Researcher: The target is an IPExxxVDY family protein from Ornithobacterium rhinotracheale: MPISFLDLDEDEEEEFLLYGVVSPNMMDYKFIYHVNLLLSTSFVFQPDLDVYFRGQLAHFGNYYYFDFDSKNDCYFINNISRTTESLMPENSLFQSMEERFYLLERYKRYNFLLKLSGNITKEPSFALSLQKLNFIYETQLLNLTKTEKNLLLI

The starting design is a 68-residue minibinder: SEEEIEYYLKLVRRLRRQIRELRYIGLYPSEDFEIREERIRTYARLQAEKRRHQRPLYQLIMEAEEAQ

Here is the predicted structure of the unmutated complex.
Amino acid sequence: MPISFLDLDEDEEEEFLLYGVVSPNMMDYKFIYHVNLLLSTSFVFQPDLDVYFRGQLAHFGNYYYFDFDSKNDCYFINNISRTTESLMPENSLFQSMEERFYLLERYKRYNFLLKLSGNITKEPSFALSLQKLNFIYETQLLNLTKTEKNLLLI
Amino acid sequence: SEEEIEYYLKLVRRLRRQIRELRYIGLYPSEDFEIREERIRTYARLQAEKRRHQRPLYQLIMEAEEAQ
Repeated sequence: MPISFLDLDEDEEEEFLLYGVVSPNMMDYKFIYHVNLLLSTSFVFQPDLDVYFRGQLAHFGNYYYFDFDSKNDCYFINNISRTTESLMPENSLFQSMEERFYLLERYKRYNFLLKLSGNITKEPSFALSLQKLNFIYETQLLNLTKTEKNLLLI
Repeated sequence: SEEEIEYYLKLVRRLRRQIRELRYIGLYPSEDFEIREERIRTYARLQAEKRRHQRPLYQLIMEAEEAQ
């Protein structure tokens, strides 16, 4: 039996840093492949984040890696939902248009998000290493609302 | 409602903490096959349980955001 519901944990909010990442025209699987290769990481697929937007289910891909050196849990998250068939009724006027949703709508310019939590040591060495890669144009520490933080409890 | 959101937030936070504890141990190679397999199964079960509660949590958050 799992003991998760008998946990005596306090109501603690997770502390994490979130970076917006700009890597235009890069498919997420290619982006992750290059990051893993060049930074010697092992980001692995995770089940999508499933979020409803205006009655439509959006799926956001994400990847997870535990960095043993820093003791940080690292996630790369697509800020842009997968391009899939619309869940709208077939009689919609926009049936032929692809719909894109953003997990963080205030931050649409960033196509990827990097979440770092745990023993966050030495301000922001992993983010700096990312910025040196020639296909990454920008990394920026983002300020989040409470609602946005709650969406990122992955 | 905010009460429902808080309920799911607490539940998800507790599950994440338990997963984090297993993540540290369960991601290292283990010399004992049975112990490693049990940790892998527990990790997978906790992840699935967390996802089951995350879906209603995210729906509640988005409904509250849209109401504002």

What is the site like?

Modeller: It spans target strands around V51 and F66, an acidic loop from E10 to E14, and the chain's end at I154. The starting binder has no reliable placement on the target. All structures and outcomes here are computed predictions, untested by experiment.

Researcher: How does the binder fare with R16->P/Q18->E/Y58->A?

Modeller: That candidate ranks worse. Neither version docks convincingly, so contacts cannot explain it. Proline may disturb the first helix, but the three effects cannot be separated.

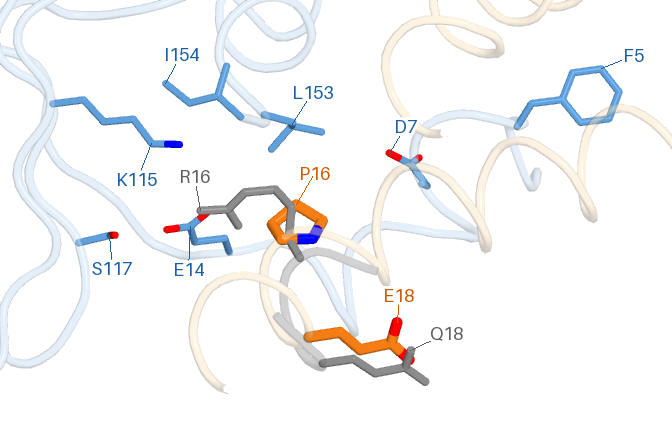
R16->P/Q18->E near target E14, L153 and I154, with old side chains gray, new ones orange and target residues blue. In every panel, a dashed line is a polar contact in that particular model; the text follows the consensus of the predictions, so the two can differ.

Researcher: What about L15->F?

Modeller: It ranks about the same. With leucine or the larger aromatic ring in the first helix, the placement stays uncertain.

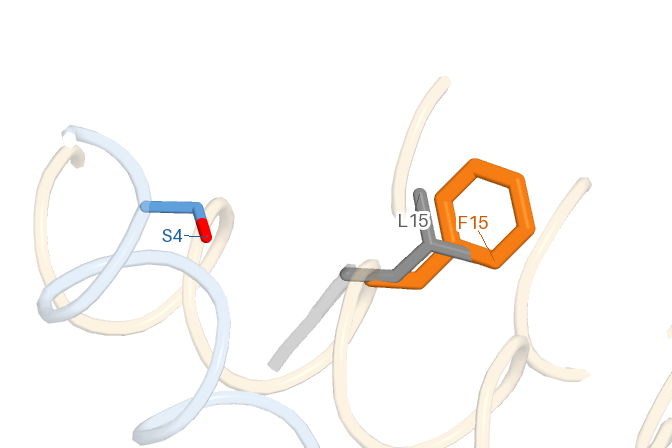
L15->F near target S4.

Researcher: And Q18->T/E49->W/R55->N?

Modeller: Together they are expected to hurt. They remove two charges from the second helix and alter the first, but there is no dependable interface to interpret.

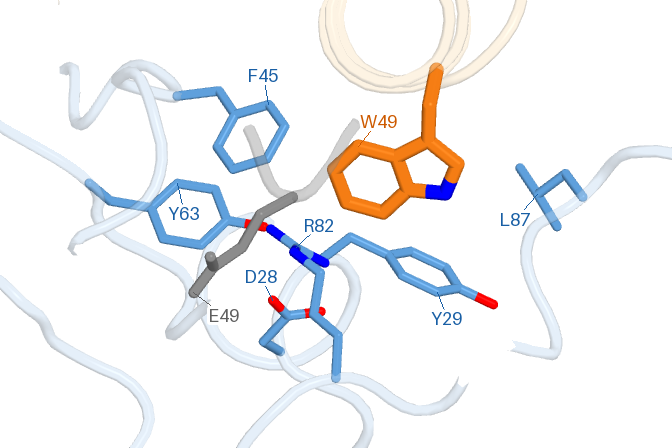
E49->W near target Y29, F45 and Y63, with the old binder laid onto the new pose.

Researcher: What does R16->M do alone?

Modeller: The ranking hardly moves. Methionine lies against target L153, a reasonable hydrophobic pairing, but the starting sequence remains the working design.

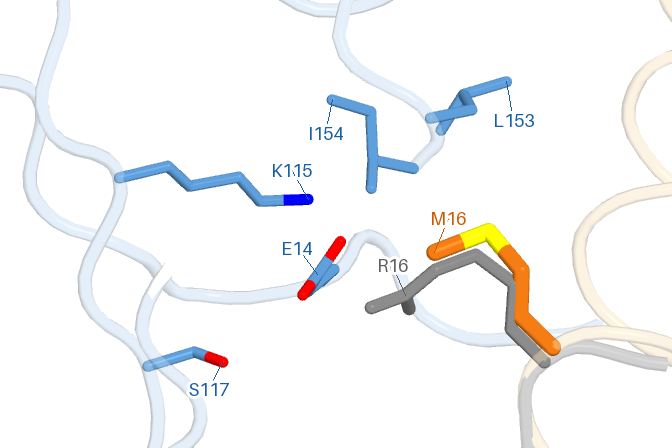
R16->M near target E14, L153 and I154.

Researcher: How about Q54->R, in the second helix?

Modeller: This is predicted to bind better and becomes the working design. The binder now has a defined placement, although the arginine only grazes target D48, L49, L153 and I154. Its positive charge may suit the nearby acid, but such light contacts explain little.

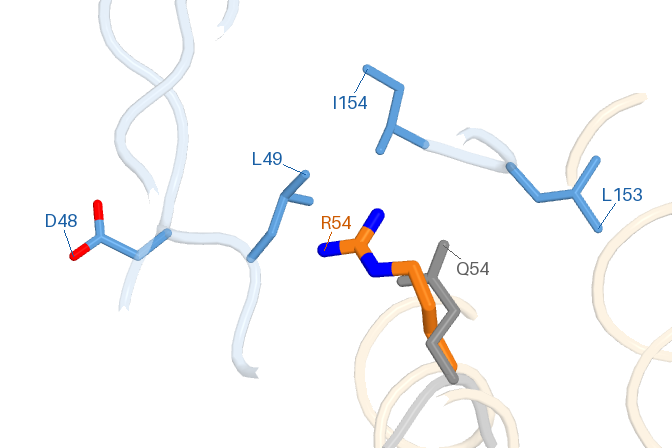
Q54->R beside target D48, L49, L153 and I154.

Researcher: With that in place, what of R23->I?

Modeller: It ranks level and is not kept. Arginine rests on target F66 and forms a salt bridge with D73, whereas isoleucine lies against Y64, F66 and F68. Binder R13 and R16 also gain contacts. The added packing may offset the lost charge pair.

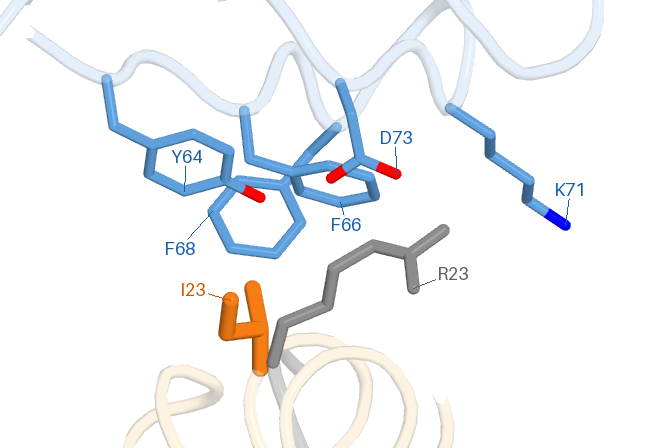
R23->I among target Y64, F66, F68 and D73.

Researcher: And Y24->Q/R54->V/E66->N?

Modeller: That ranks far worse, and the placement becomes unreliable. In the working design, binder Y24 lies against target F66 and K71, while binder E66 touches target R54 and hydrogen-bonds to its backbone. The candidate alters both and removes the newly added arginine, so the blame cannot be assigned.

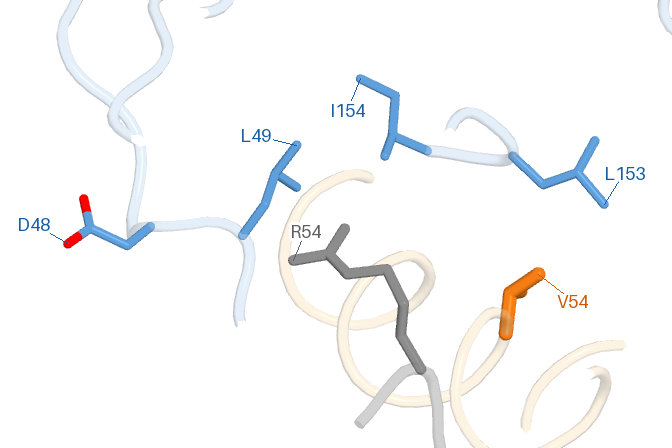
R54->V near target D48, L49, L153 and I154.

Researcher: What happens with Y58->R?

Modeller: It is predicted to bind far worse, with no settled pose. The tyrosine, in the second helix, sits against target V51 and L151 and hydrogen-bonds to the L151 backbone. A flexible, charged side chain probably cannot substitute for a ring on that hydrophobic patch.

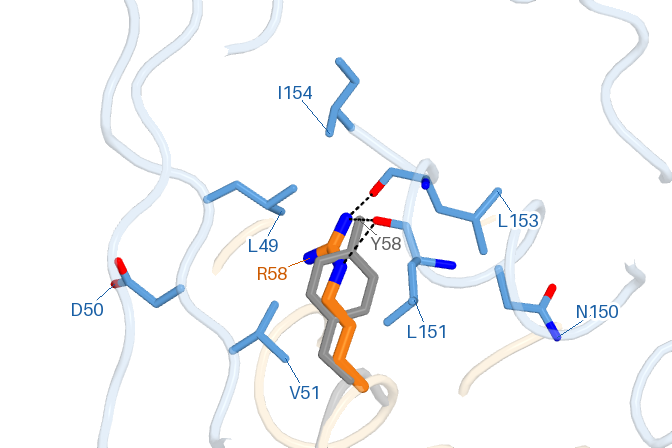
Y58->R near target V51 and L151.

Researcher: How does R13->E/L27->V/Y58->F compare?

Modeller: It ranks far worse and no longer docks clearly. Binder R13 touches target E13, so glutamate there could be repelled. Valine shortens the loop residue that reaches target F68, and phenylalanine lacks the hydroxyl for bonding to target L151. Any of these could contribute.

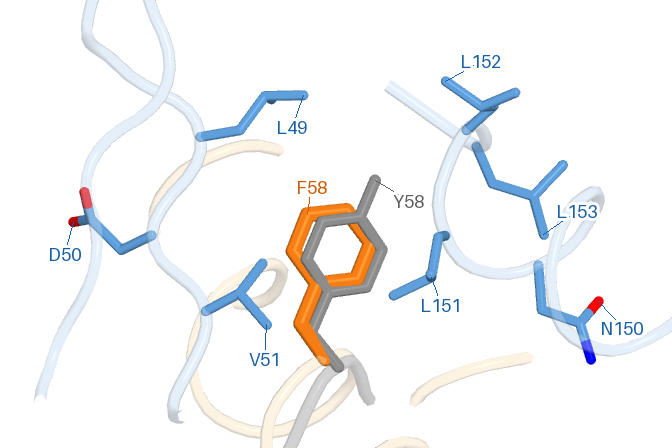
Y58->F near target V51 and L151.

Researcher: And R23->W/Y24->M/I61->E?

Modeller: These are expected to hurt badly, leaving the pose uncertain. They remove the salt bridge to target D73, take away the ring beside F66 and K71, and put a charge where isoleucine meets target N150. Their individual costs are unknown.

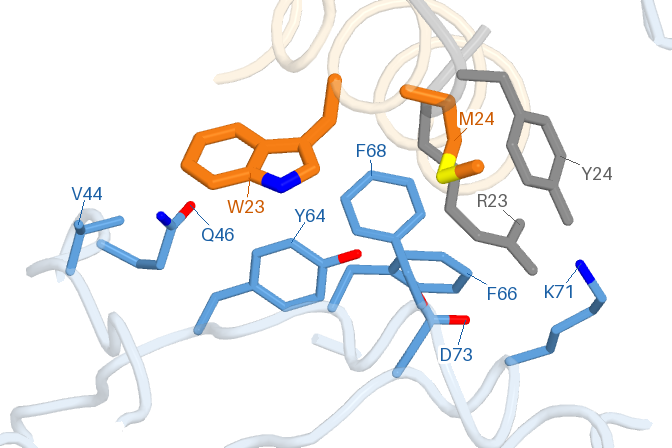
R23->W/Y24->M near target F66, K71 and D73.

Researcher: What about Y43->D?

Modeller: It ranks far worse, with no trustworthy placement. Binder Y43 has no lasting contact with the target, so the interface offers no explanation. Aspartate is a poor helix former and might unsettle the second helix.

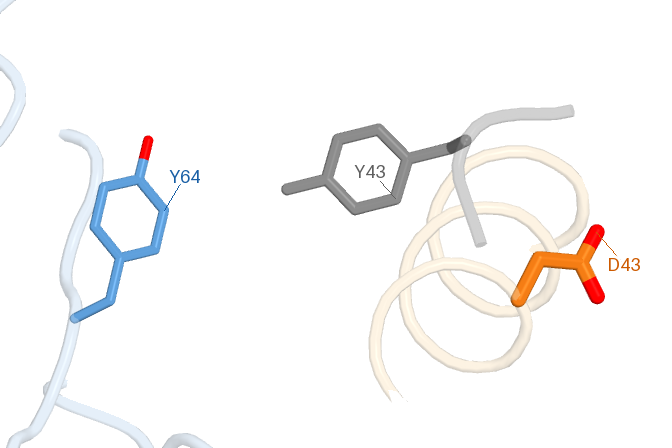
Y43->D near target Y64, with the variant laid onto the earlier design's pose.

Researcher: What does M62->D do?

Modeller: It is predicted to bind far better and joins the working design. Methionine lies against target V51, Y52, F53 and L151. Aspartate keeps Y52 and F53 and adds hydrogen bonds to the backbone of target R54 and G55. A short carboxylate is well suited to a loop's backbone NH groups, which probably outweighs the lost packing.

Elsewhere, binder V12 meets target L153, binder L27 meets F66, and binder R54 bonds to the L153 backbone, while binder I61 leaves N150.

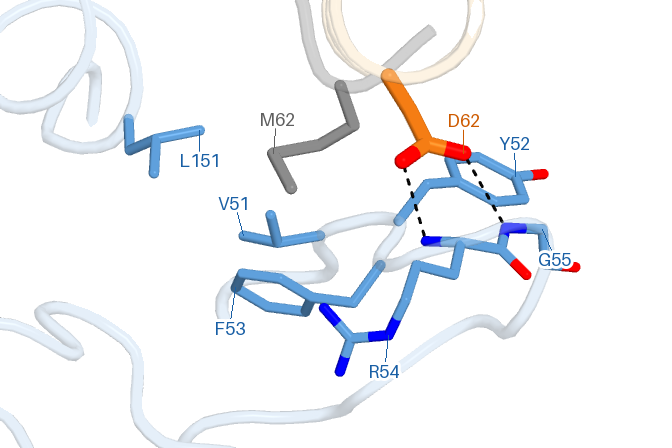
M62->D beside target Y52, F53, R54 and G55.

Researcher: On that background, how is K10->R?

Modeller: No real change is predicted, so lysine stays. The salt bridge moves from target D7 to D11, apparently an even exchange.

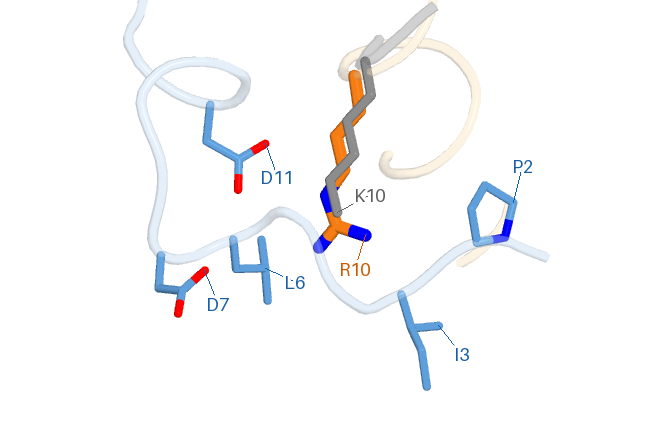
K10->R near target D7 and D11.

Researcher: And L9->A/R16->N/Q59->R?

Modeller: This ranks better, and all three enter the working design. Binder R16 forms a salt bridge with target E14 and touches L153, but sits near positive K115. Asparagine hydrogen-bonds to E14 and keeps the bond to the I154 backbone, perhaps relieving repulsion. Alanine only brushes target N150, where leucine packs, and position 59 stays against target Y52.

Binder E6 gains a salt bridge with target K146, and binder R13 reaches E14 and L153, while binder L27, R51 and R54 each lose a contact. No single replacement can take the credit.

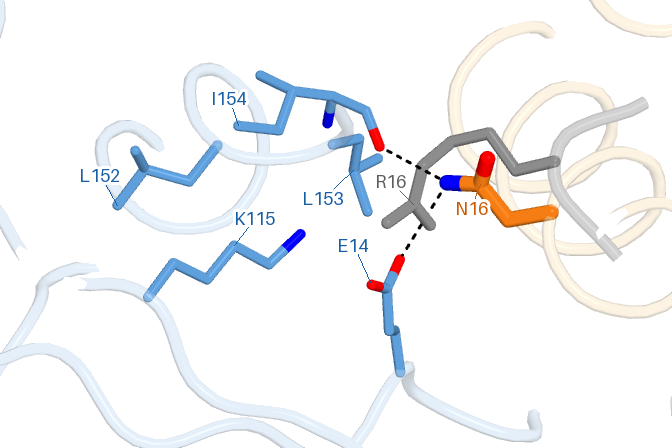
R16->N near target E14, K115 and I154.

Researcher: What about E21->A?

Modeller: It makes little difference to the ranking and is not adopted. Neither side chain at this first-helix position consistently reaches the target.

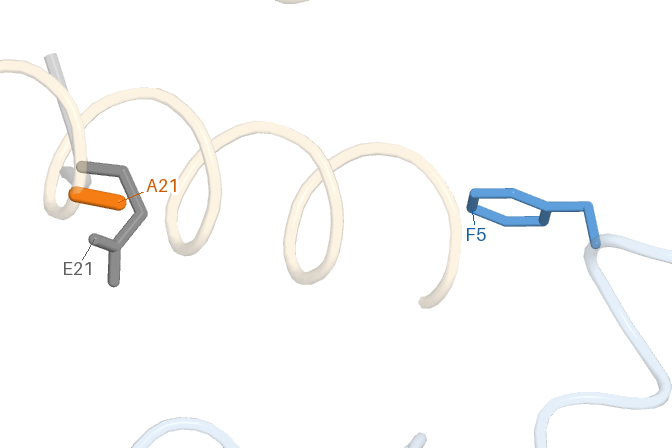
E21->A near target F5.

Researcher: How does K10->R fare in this working design?

Modeller: It ranks about level again, and lysine stays. Here lysine only skims target E10, and arginine finds no steady partner. Binder Y24 also loses its contact with target F66, without evident cost.

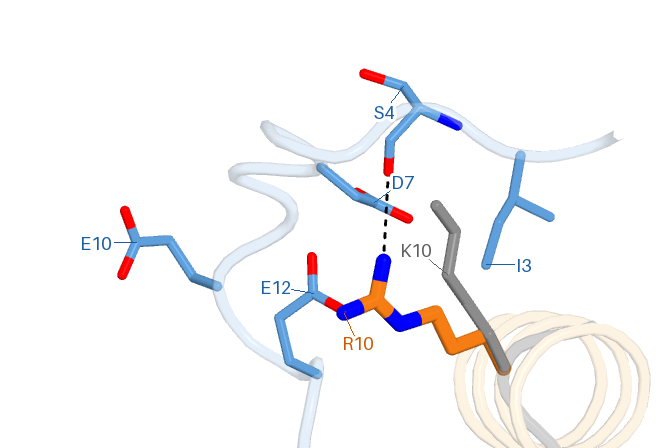
K10->R near target D7, E10 and E12.

Researcher: And I25->S, in the binder's loop?

Modeller: The prediction is essentially unchanged, so isoleucine remains. Neither residue holds a contact with the target.

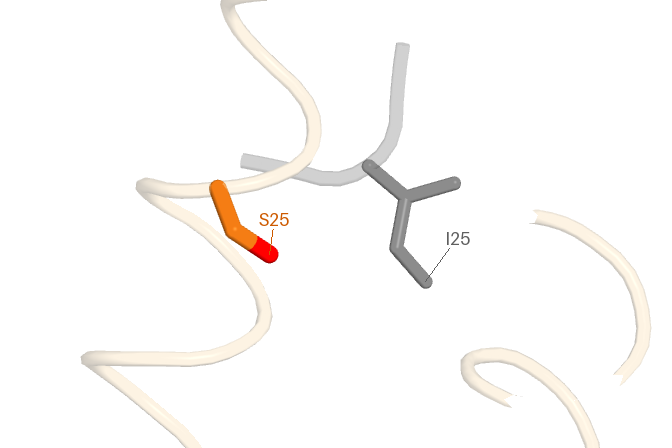
I25->S, with the old binder laid onto the new pose and no target residue close enough to draw.

Researcher: What of R20->N/Y58->F/R59->L?

Modeller: That is predicted to bind worse. Binder R20 forms a salt bridge with target D73 and bonds to the K71 backbone, whereas asparagine scarcely reaches D73. Phenylalanine stays against target V51 and L151 but loses the backbone hydrogen bond. Leucine, like arginine, rests on target Y52. The lost polar contacts are the likely cause, though none is isolated.

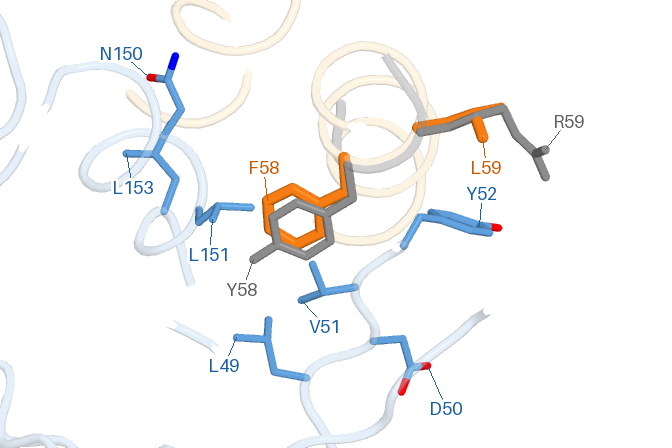
Y58->F/R59->L near target V51, Y52 and L151.

Researcher: Which design is best overall?

Modeller: The one carrying L9->A/R16->N/Q54->R/Q59->R/M62->D. It ranks far better than the start, and its interface is predicted with confidence.

Its sequence is: SEEEIEYYAKLVRRLNRQIRELRYIGLYPSEDFEIREERIRTYARLQAEKRRHRRPLYRLIDEAEEAQ

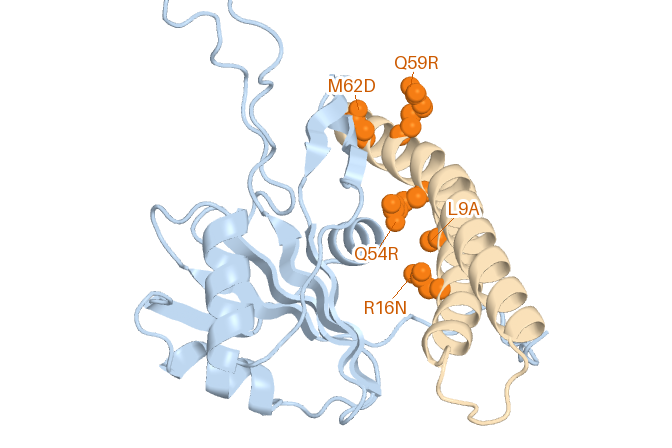
The final complex, with the target pale blue, the binder pale orange and side chains that differ from the start as orange spheres.

Researcher: So what does this target want from a binder?

Modeller: In the binder's second helix, the predictions favor aspartate at 62, bonding to the backbone of target R54 and G55, and tyrosine at 58, covering target V51 and L151 while bonding to the L151 backbone. They prefer arginine to glutamine at 54, for less clear reasons. Binder R59, I61 and E66 add contacts around these positions.

In the first helix, they favor a positive R20 facing target D73, and a neutral hydrogen-bonding N16 between target E14 and I154, though both rest on combined replacements. Position 23 accepts arginine or isoleucine. Binder V12 supplies hydrophobic packing on target L153, Y24 on F66, and the loop's L27 on F68.

The predictions argue against arginine at 58 and aspartate at 43, even though 43 makes no steady contact, and more tentatively against removing the hydroxyl of Y58 or the ring of Y24. The replacements tried at 10, 21 and 25 offer no expected gain.